The target was the molecular chaperone Tir.

Target sequence: MERTTKVEEYLIDLGISYQELTNGAWLVEDEDKGMPKMVVSQVDPIVMIRADVMKAPLERREELFATLLRLNGSDFLHGAYAMDGENIIALDTLVYHTLDKDEFRASLEAMAFALSQHYPMLSTFISDKED

Starting binder sequence: MLARLKRFVLYLSRSLLQGPDAEFSDEEVEFPEEFLEYVREHPEEFPEQLIENLEEFLRIERAKRR

Co-folded model of the target and the binder:
């Protein structure tokens, strides 16, 4: 009857700005909390948090991918950078049944923090030839 | 099973986040069709509304590719 999924309850309780995209999917974007565009998708039994980082470039791919792998190992407790098609994304997959508010918050905050810390360096790999 | 579900959610999340600009290879588009068939064989494992949303989403995607 009511929307009653605990994922949306967590977003409300945490005061995070979001909008529903469809049943079971929310767009999170909250400048005041340092949260870039992230999509939270619930398809039981999983909850996925995804952010797009950049399109995979045509050049310096080996250097970039090695960098992403090192960051995965050193800078993420949960989640990772990944490729989805030709998109470089940040991704975390959670189990809905065991998920609580602290774990959900930690996943969002960790992803947001990682992106804010890493993007200046990662953006140097974006091919931009407009002078 | 969980890996296939994760692949579907990745497909969905790309489509939702990138909107009309989302790009999919032919192979990537075929996977949601295969997953929908799996879901139809196991309807109690998934929320009923998600099944309907997936079917509608795939109808739209098929129309674009014709």
């Amino acid at each position: 009857m009511e929307r009653t999924t605990k994922v949306e309850e967590y977003l409300i309780d945490l005061g995070i700005s979001y909008q529903e995209l469809t049943n079971g999917a929310w767009l999170v974007e909250d400048e005041d909390k340092g949260m870039p565009k992230m999509v939270v998708s619930q398809v039981d039994p999983i909850v996925m948090i995804r952010a797009d980082v950049m399109k995979a470039p045509l050049e310096r791919r080996e250097e970039l991918f090695a960098t992403l792998l090192r960051l995965n190992g050193s800078d993420f407790l949960h989640g990772a950078y990944a490729m989805d098609g030709e998109n470089i994304i940040a991704l975390d997959t959670l189990v809905y049944h065991t998920l609580d508010k602290d774990e959900f918050r930690a996943s969002l905050e960790a992803m947001a923090f990682a992106l804010s810390q890493h993007y200046p360096m990662l953006s140097t790999f974006i091919s931009d030839k407009e002078d | 099973m969980l890996a296939r579900l994760k692949r579907f959610v990745l497909y969905l999340s790309r489509s939702l986040l990138q909107g009309p600009d989302a790009e999919f290879s032919d192979e990537e588009v075929e996977f949601p069709e295969e997953f929908l068939e799996y879901v139809r064989e196991h309807p109690e494992e998934f929320p009923e509304q998600l099944i309907e949303n997936l079917e509608e989403f795939l109808r739209i995607e098929r129309a674009k590719r014709r």

All structures and outcomes below came from computational prediction rather than measurement.

## Variant 1: L5M, L10N

In the binder's first helix, Leu5 lay against target Pro45 and Ile46. Binder Leu10 touched target Met48 and Leu91, and its backbone hydrogen-bonded to Arg50. With L5M and L10N, predicted binding appeared essentially unaffected, so the starting design remained the baseline. Met5 kept only the Ile46 contact, while Asn10 lost Leu91 but added a side-chain hydrogen bond to Arg50, which may have offset the reduced packing.

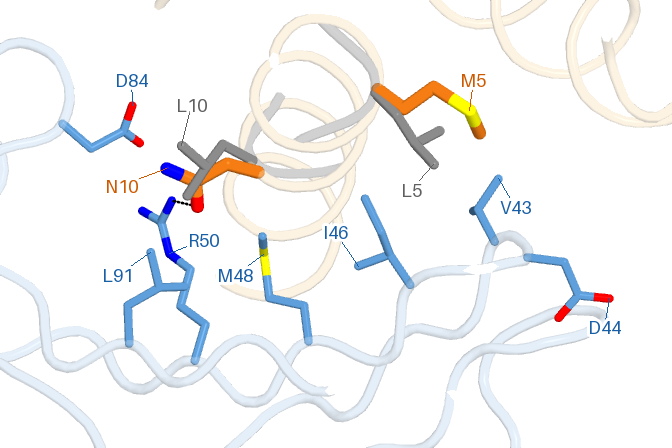
L10N and L5M near target Ile46, Met48, Arg50 and Leu91, with old side chains gray, new ones orange and target residues blue. Dashes in these pictures mark polar contacts in a single prediction; the text goes by what most predictions agree on, which may be fewer bonds.

## Variant 2: L10N, S13Y, L16A, E34D

Alongside L10N, this variant replaced binder Ser13, which hydrogen-bonded to target Arg50, Leu16, which touched target Leu21 and Thr22, and Glu34, which had no stable contact. It showed far poorer predicted binding and could not be placed reliably. Since Asn10 had been tolerated, crowding by tyrosine or lost packing at position 16 seemed likelier causes.

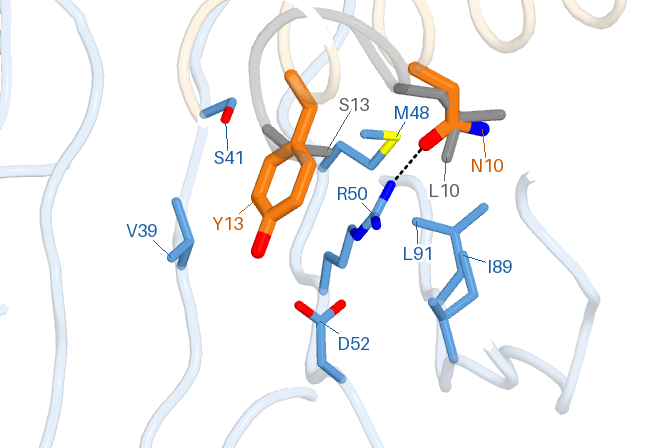
L10N and S13Y near target Ser41, Met48 and Arg50.

## Variant 3: L10P, R14L, L17V, E28A

Besides Leu10, the binder lost Arg14, salt-bridged to target Asp84, Leu17, which rested on target Val39 and Asp52, and Glu28, which lay near Asp84. The variant was predicted to associate far less readily than the baseline. No dependable pose emerged. Proline may have disrupted the first helix, and leucine could not maintain the salt bridge.

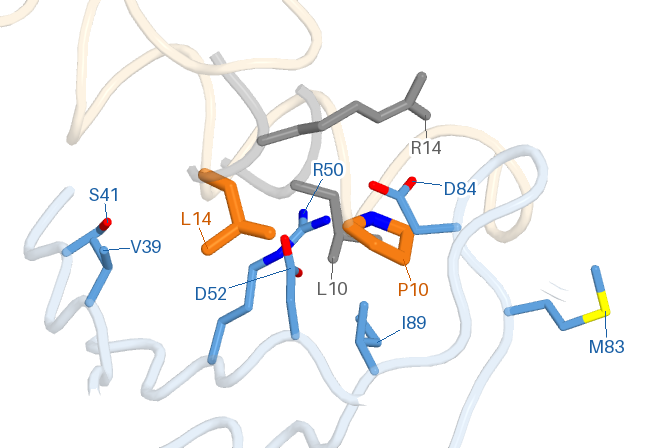
R14L and L10P, superimposed on the baseline pose, near target Arg50, Asp84 and Ile89.

## Variant 4: L17F, Q49N

Binder Leu17 touched target Val39 and Asp52, whereas Gln49, in the binder's third helix, had no persistent partner. Carrying L17F and Q49N, the binder was expected to attach more firmly, and it became the baseline. Phe17 kept the leucine's contacts, reached target Lys37 and Ala51, and hydrogen-bonded to Lys37 through its backbone. Asn49 stayed unengaged, so the ring's broader coverage was the likelier cause, although it was not tested alone.

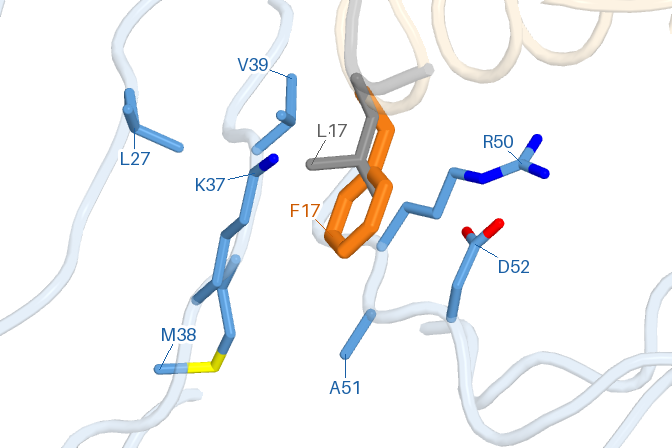
L17F near target Lys37, Val39, Ala51 and Asp52.

## Variant 5: P32T, N53F

Neither Pro32, in the binder's second helix, nor Asn53, in its third, consistently touched the target. In the presence of P32T and N53F, modelled binding appeared enhanced, and both were carried forward. Phe53 settled on target Val43 as binder Phe57 lost that contact, while Thr32 remained off the interface. Better burial of the valine or removal of a helical proline could each have helped.

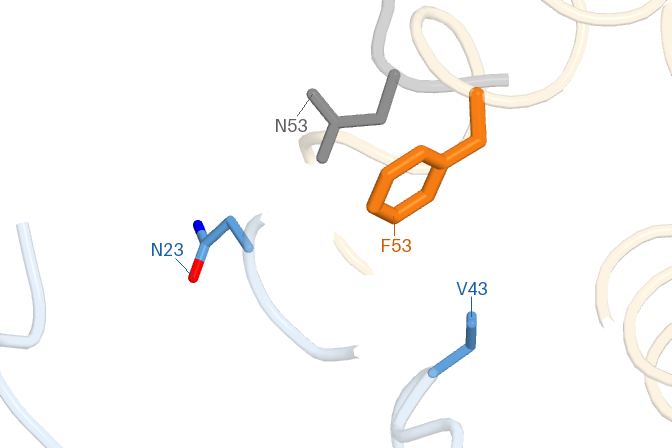
N53F near target Asn23 and Val43, with the previous binder superimposed on the new pose.

## Variant 6: L10Y, S13D

Binder Leu10 now touched target Met48, Asp84 and Leu91, and both its backbone and binder Ser13 hydrogen-bonded to target Arg50. The L10Y, S13D variant showed much poorer computed binding. Tyr10 and Asp13 formed hydrogen bonds to target Asp84 and Ser41, respectively, but neither retained its bond to Arg50. The new bonds apparently did not compensate, and partly burying an aspartate may have added a cost.

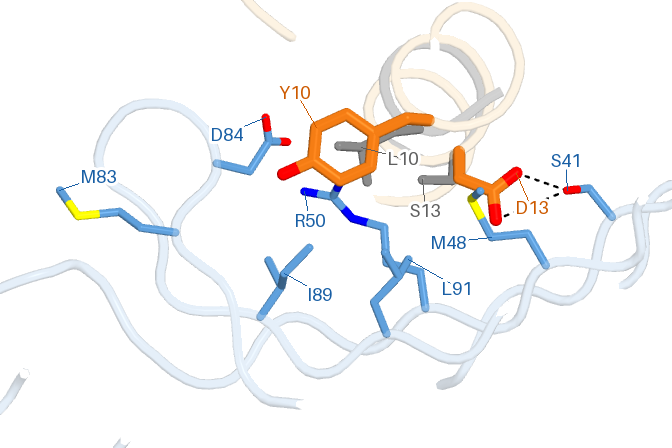
L10Y and S13D near target Ser41, Arg50 and Asp84.

## Variant 7: Y11K, F17H

Binder Tyr11 only grazed target Asp84, while Phe17 covered target Lys37, Val39, Ala51 and Asp52. With Y11K and F17H, the binder was predicted to associate less readily than the baseline. Lys11 made no lasting contact, and His17 gave up Ala51 but hydrogen-bonded to the Asp52 backbone. These modest changes did not clearly explain the decline.

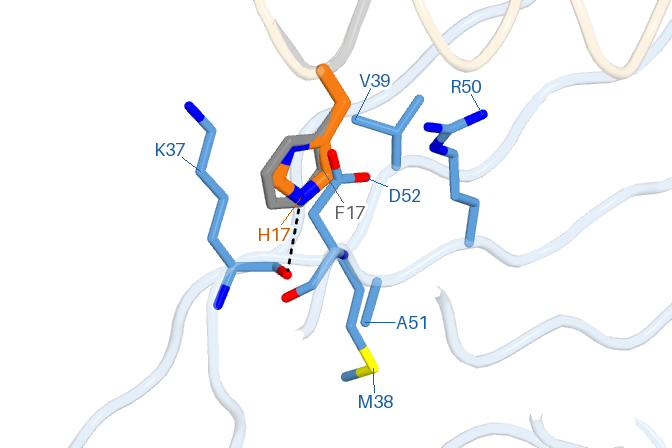
F17H near target Lys37, Ala51 and Asp52.

## Variant 8: S13G, F17S

These substitutions removed the binder's Ser13 hydroxyl, bonded to target Arg50, and its Phe17 ring, which lay over target Val39 and its neighbours. The binder was expected to attach about as firmly as before, and the baseline was retained. Gly13 scarcely reached Arg50, but Ser17 hydrogen-bonded to target Asp52, suggesting that a small polar residue could stand in for aromatic packing there.

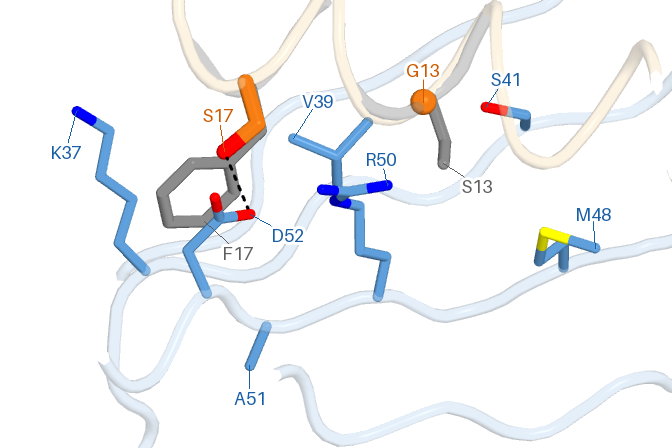
F17S and S13G near target Val39, Arg50 and Asp52.

## Variant 9: F17E, Q18N

Binder Phe17 rested partly on target Asp52, and binder Gln18 hydrogen-bonded to target Asp52 and Asn87. With F17E and Q18N, predicted binding appeared greatly diminished. Glu17 put a negative charge beside Asp52, the shorter Asn18 lost the hydrogen bonds, and binder Leu10 and Arg14 disengaged from target Arg50. Charge repulsion probably compounded the loss of polar contacts.

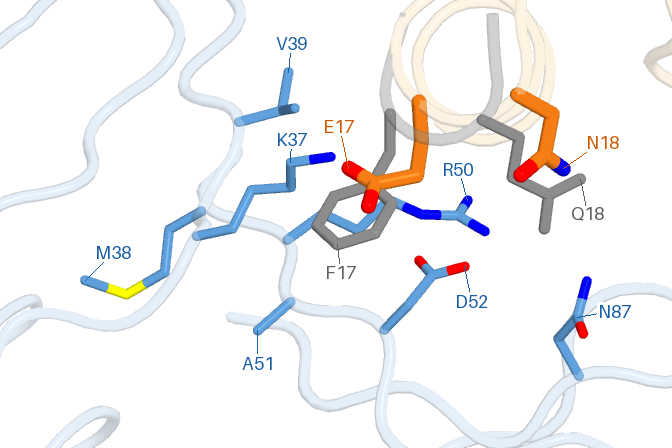
F17E and Q18N near target Arg50, Asp52 and Asn87.

## Variant 10: V9M, F17S, N49Q, R66Q

Binder Val9 sat on target Val43, Ile46 and Met48, and Phe17 on the patch around target Val39. Binder Asn49 and Arg66 had no stable contacts. The variant showed better predicted binding, and all four substitutions entered the baseline.

Met9 kept the valine's contacts and extended to target Ser41 and Gln42. The restored Gln49 hydrogen-bonded to the Gln42 backbone, Ser17 bonded to target Asp52, and binder Leu5 and Leu50 closed onto Val43. Fuller coverage of this strand, helped by the long, flexible methionine, plausibly explained the gain, although no substitution was isolated.

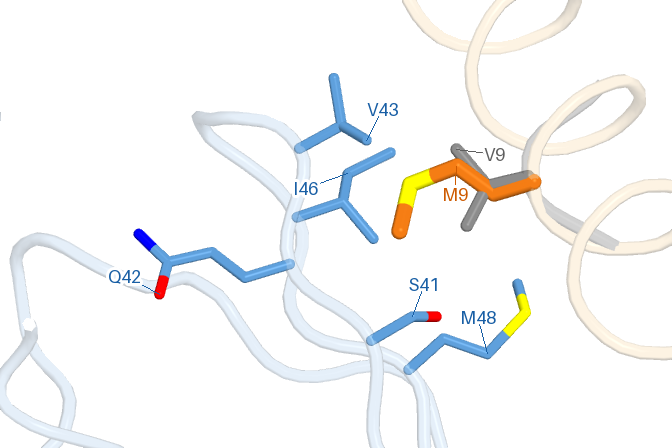
V9M near target Ser41, Gln42, Val43, Ile46 and Met48.

## Variant 11: L10F, S13A

Binder Leu10 touched target Asp84 and Leu91 and, like binder Ser13, hydrogen-bonded to target Arg50. The L10F, S13A variant was computed to associate less readily than the baseline. Phe10 additionally reached target Ile89, but both positions lost their bonds to Arg50. As in variant 6, extra aromatic packing seemed a poor exchange for them.

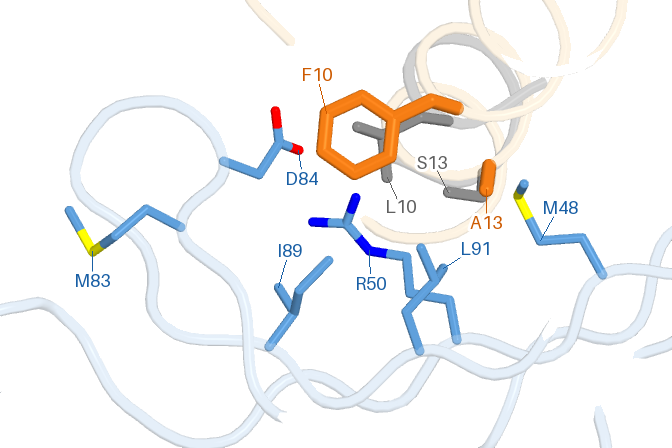
L10F and S13A near target Arg50, Ile89 and Leu91.

## Variant 12: M9Y, S15W

Binder Met9 spanned target Ser41, Gln42, Val43, Ile46 and Met48, while binder Ser15 had no regular partner. Carrying M9Y and S15W, the binder was expected to attach far less firmly. Tyr9 hydrogen-bonded to the backbone of target Asp44 but lost Ser41, Gln42 and Met48, and Trp15 stayed unengaged. Binder Leu5, Leu50 and Phe53 all left Val43, suggesting that the rigid ring disturbed the surrounding packing.

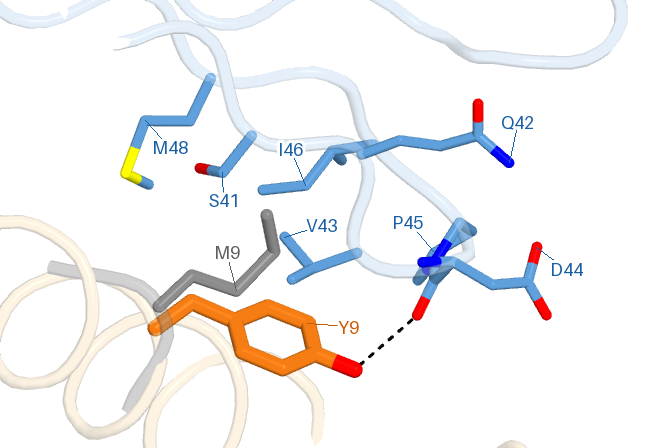
M9Y near target Val43, Asp44, Ile46 and Met48.

## Variant 13: L10E, L16D

Binder Leu10 lay against target Asp84 and Leu91, and Leu16 against target Leu21, Ala25 and Val39. In the presence of L10E and L16D, modelled binding appeared sharply diminished. The binder's position was uncertain, but both carboxylates would probably have had to shed water against nonpolar surfaces, and Glu10 may also have repelled Asp84.

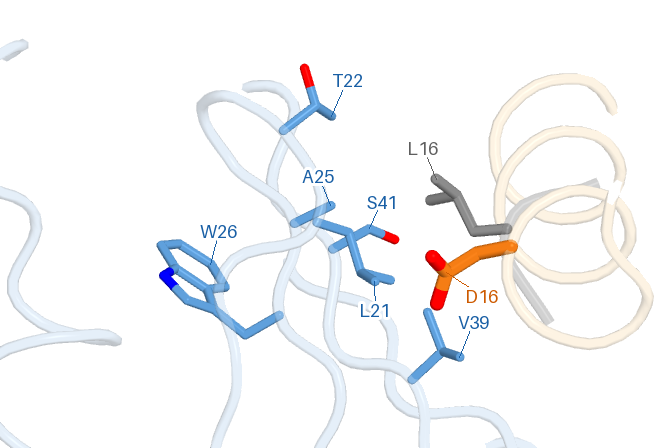
L16D, superimposed on the baseline pose, near target Leu21, Ala25 and Val39.

## Variant 14: L5F, L50Y

Binder Leu5 and Leu50 both touched target Val43, with Leu5 also reaching target Ile46. The L5F, L50Y variant showed far poorer predicted binding. Phe5 gained target Pro45 and Tyr50 hydrogen-bonded to the backbone of target Asp44, but binder Leu2 lost Pro45 and Met9 lost target Gln42. The larger rings may have displaced their neighbours, though the contacts did not fully account for so large a decline.

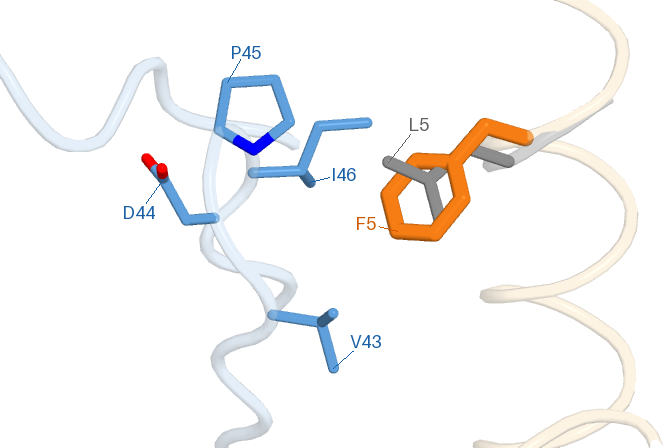
L5F near target Val43, Pro45 and Ile46.

## Variant 15: S13L, E28H

Binder Ser13 hydrogen-bonded to target Arg50, and binder Glu28 lay near the similarly charged target Asp84. With S13L and E28H, the binder was predicted to associate much less readily, and no reliable complex was obtained. Removing a like charge seemed unlikely to be so harmful, which pointed to leucine being too bulky for position 13.

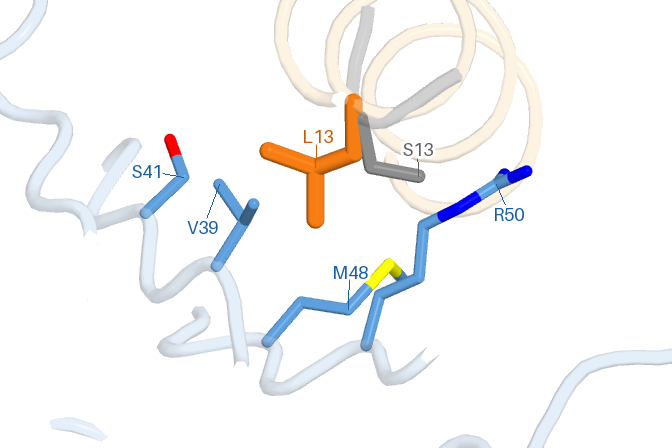
S13L near target Val39, Ser41, Met48 and Arg50.

## Variant 16: L16A, Q18N, Q49Y, F53S

Binder Leu16 covered target Leu21, Ala25 and Val39, and Phe53 covered target Thr22 and Val43. Binder Gln18 and Gln49 hydrogen-bonded to target Asn87 and the Gln42 backbone, respectively. With all four replaced, the binder was expected to attach less firmly. Ala16 kept only Val39, Asn18 lost the hydrogen bond, and Ser53 disengaged. Tyr49 touched Val43 and bonded to target Asp44, apparently too little to offset those losses.

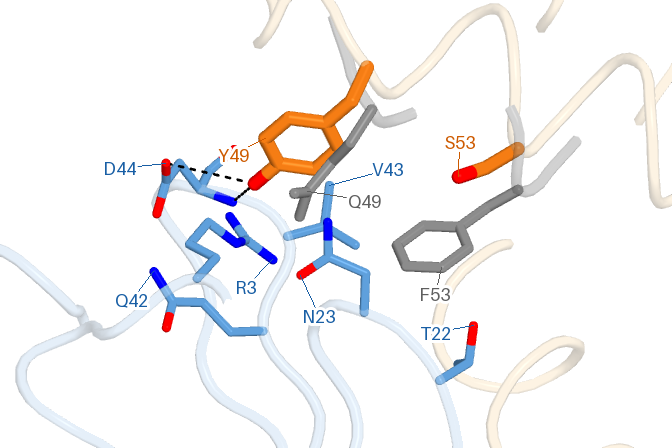
Q49Y and F53S near target Thr22, Gln42, Val43 and Asp44.

## Variant 17: L5E, R14D, Q18D, E28M

Binder Leu5 touched target Val43 and Ile46, and Gln18 bonded to target Asn87. Binder Arg14 paired with target Asp84, with Glu28 nearby. With these substitutions, computed binding appeared greatly diminished, and the pose was unresolved. The new aspartates probably faced repulsion from target Asp84 and Asp52, while Glu5 would have brought charge to a hydrophobic patch.

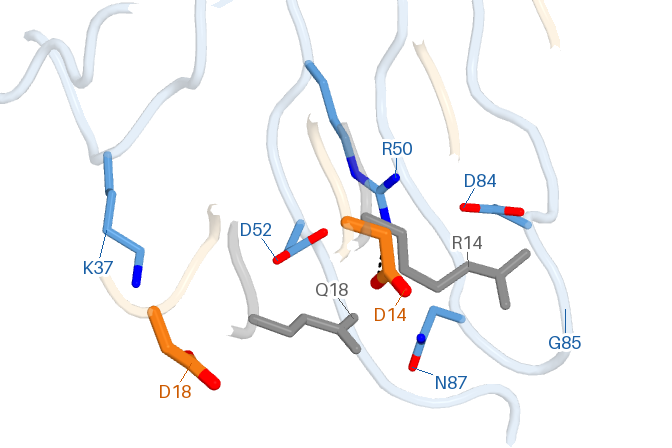
R14D and Q18D near target Asp52, Asp84 and Asn87.

## Variant 18: R14Y, P47K

Binder Arg14 lay against target Arg50 while salt-bridging to Asp84, and Pro47, in a binder loop, touched target Val43 and Asp44. The R14Y, P47K variant showed much poorer modelled binding. Tyr14 retained only Arg50, Lys47 retained only Asp44, and binder Ser13 lost its hydrogen bond. Loss of the salt bridge and of the proline's packing may both have contributed.

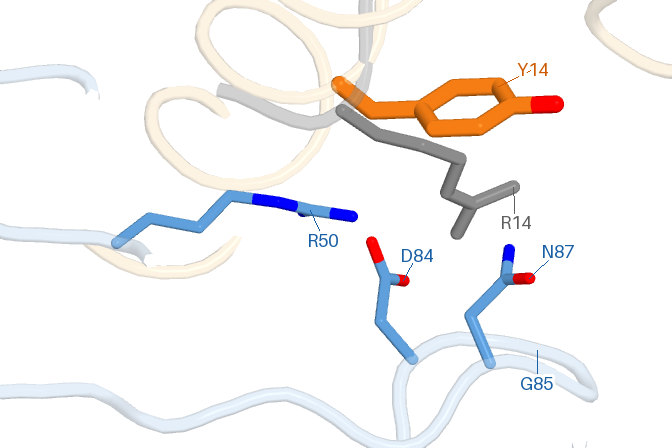
R14Y near target Arg50 and Asp84.

## Variant 19: M9F, L10W

Binder Met9 lay across the target strands bearing Val43 and Met48, and Leu10 engaged target Arg50, Asp84 and Leu91. With M9F and L10W, the binder was predicted to associate far less readily than the baseline. No trustworthy arrangement was found. The rings probably fitted poorly, consistent with the earlier aromatic substitutions at both positions.

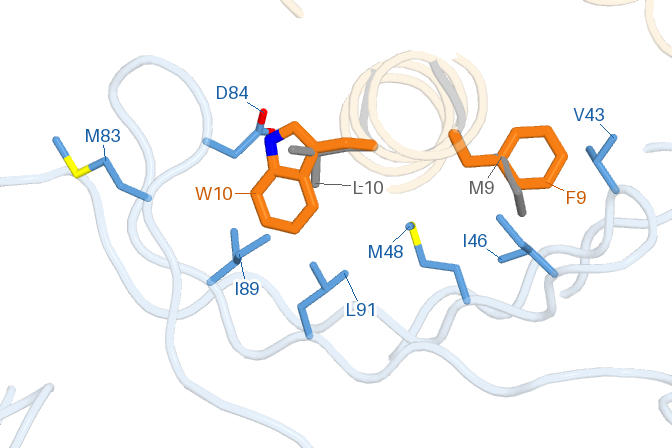
M9F and L10W, superimposed on the baseline pose, near target Val43, Met48, Asp84 and Leu91.

## Final design and target preferences

Variant 10 was the best design overall, with a confidently modelled interface and far better predicted binding than the start. It carried V9M, L17S, P32T, N53F and R66Q, with position 49 back at its original glutamine.

Final binder sequence: MLARLKRFMLYLSRSLSQGPDAEFSDEEVEFTEEFLEYVREHPEEFPEQLIEFLEEFLRIERAKRQ

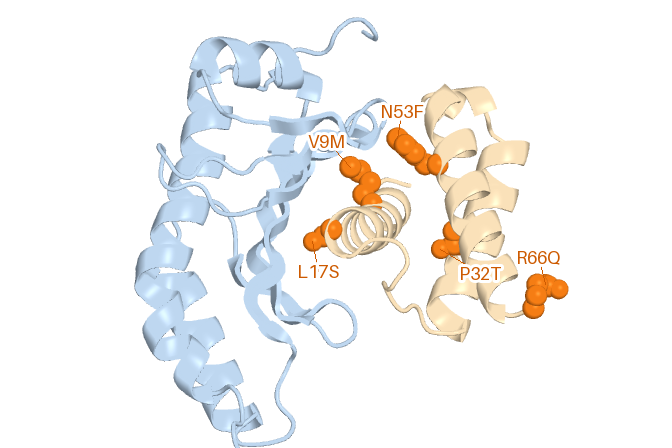
The final complex, with the target pale blue, the binder pale orange and side chains that differ from the start as orange spheres.

The predictions favored a first helix presenting aliphatic side chains to the target's strands: Leu5 and Met9 around target Val43 and Ile46, Leu10 on target Leu91, and Leu16 on target Leu21, Ala25 and Val39. Binder Pro47, Leu50 and Phe53 completed the packing around Val43, with Gln49 bonded to the adjacent target backbone. The favored polar contacts were a small residue at position 13, such as serine, beside target Arg50, Arg14 paired with target Asp84, and Gln18 reaching target Asn87. Position 17 accepted serine or phenylalanine, and position 10 tolerated asparagine, which preserved the backbone bond to Arg50.

The predictions disfavored aromatic rings at binder positions 5, 9, 10 and 50, bulk at 13, proline within the first helix, and acidic residues facing hydrophobic patches or target Asp52 and Asp84. Because every variant combined substitutions, each of these preferences remained an inference.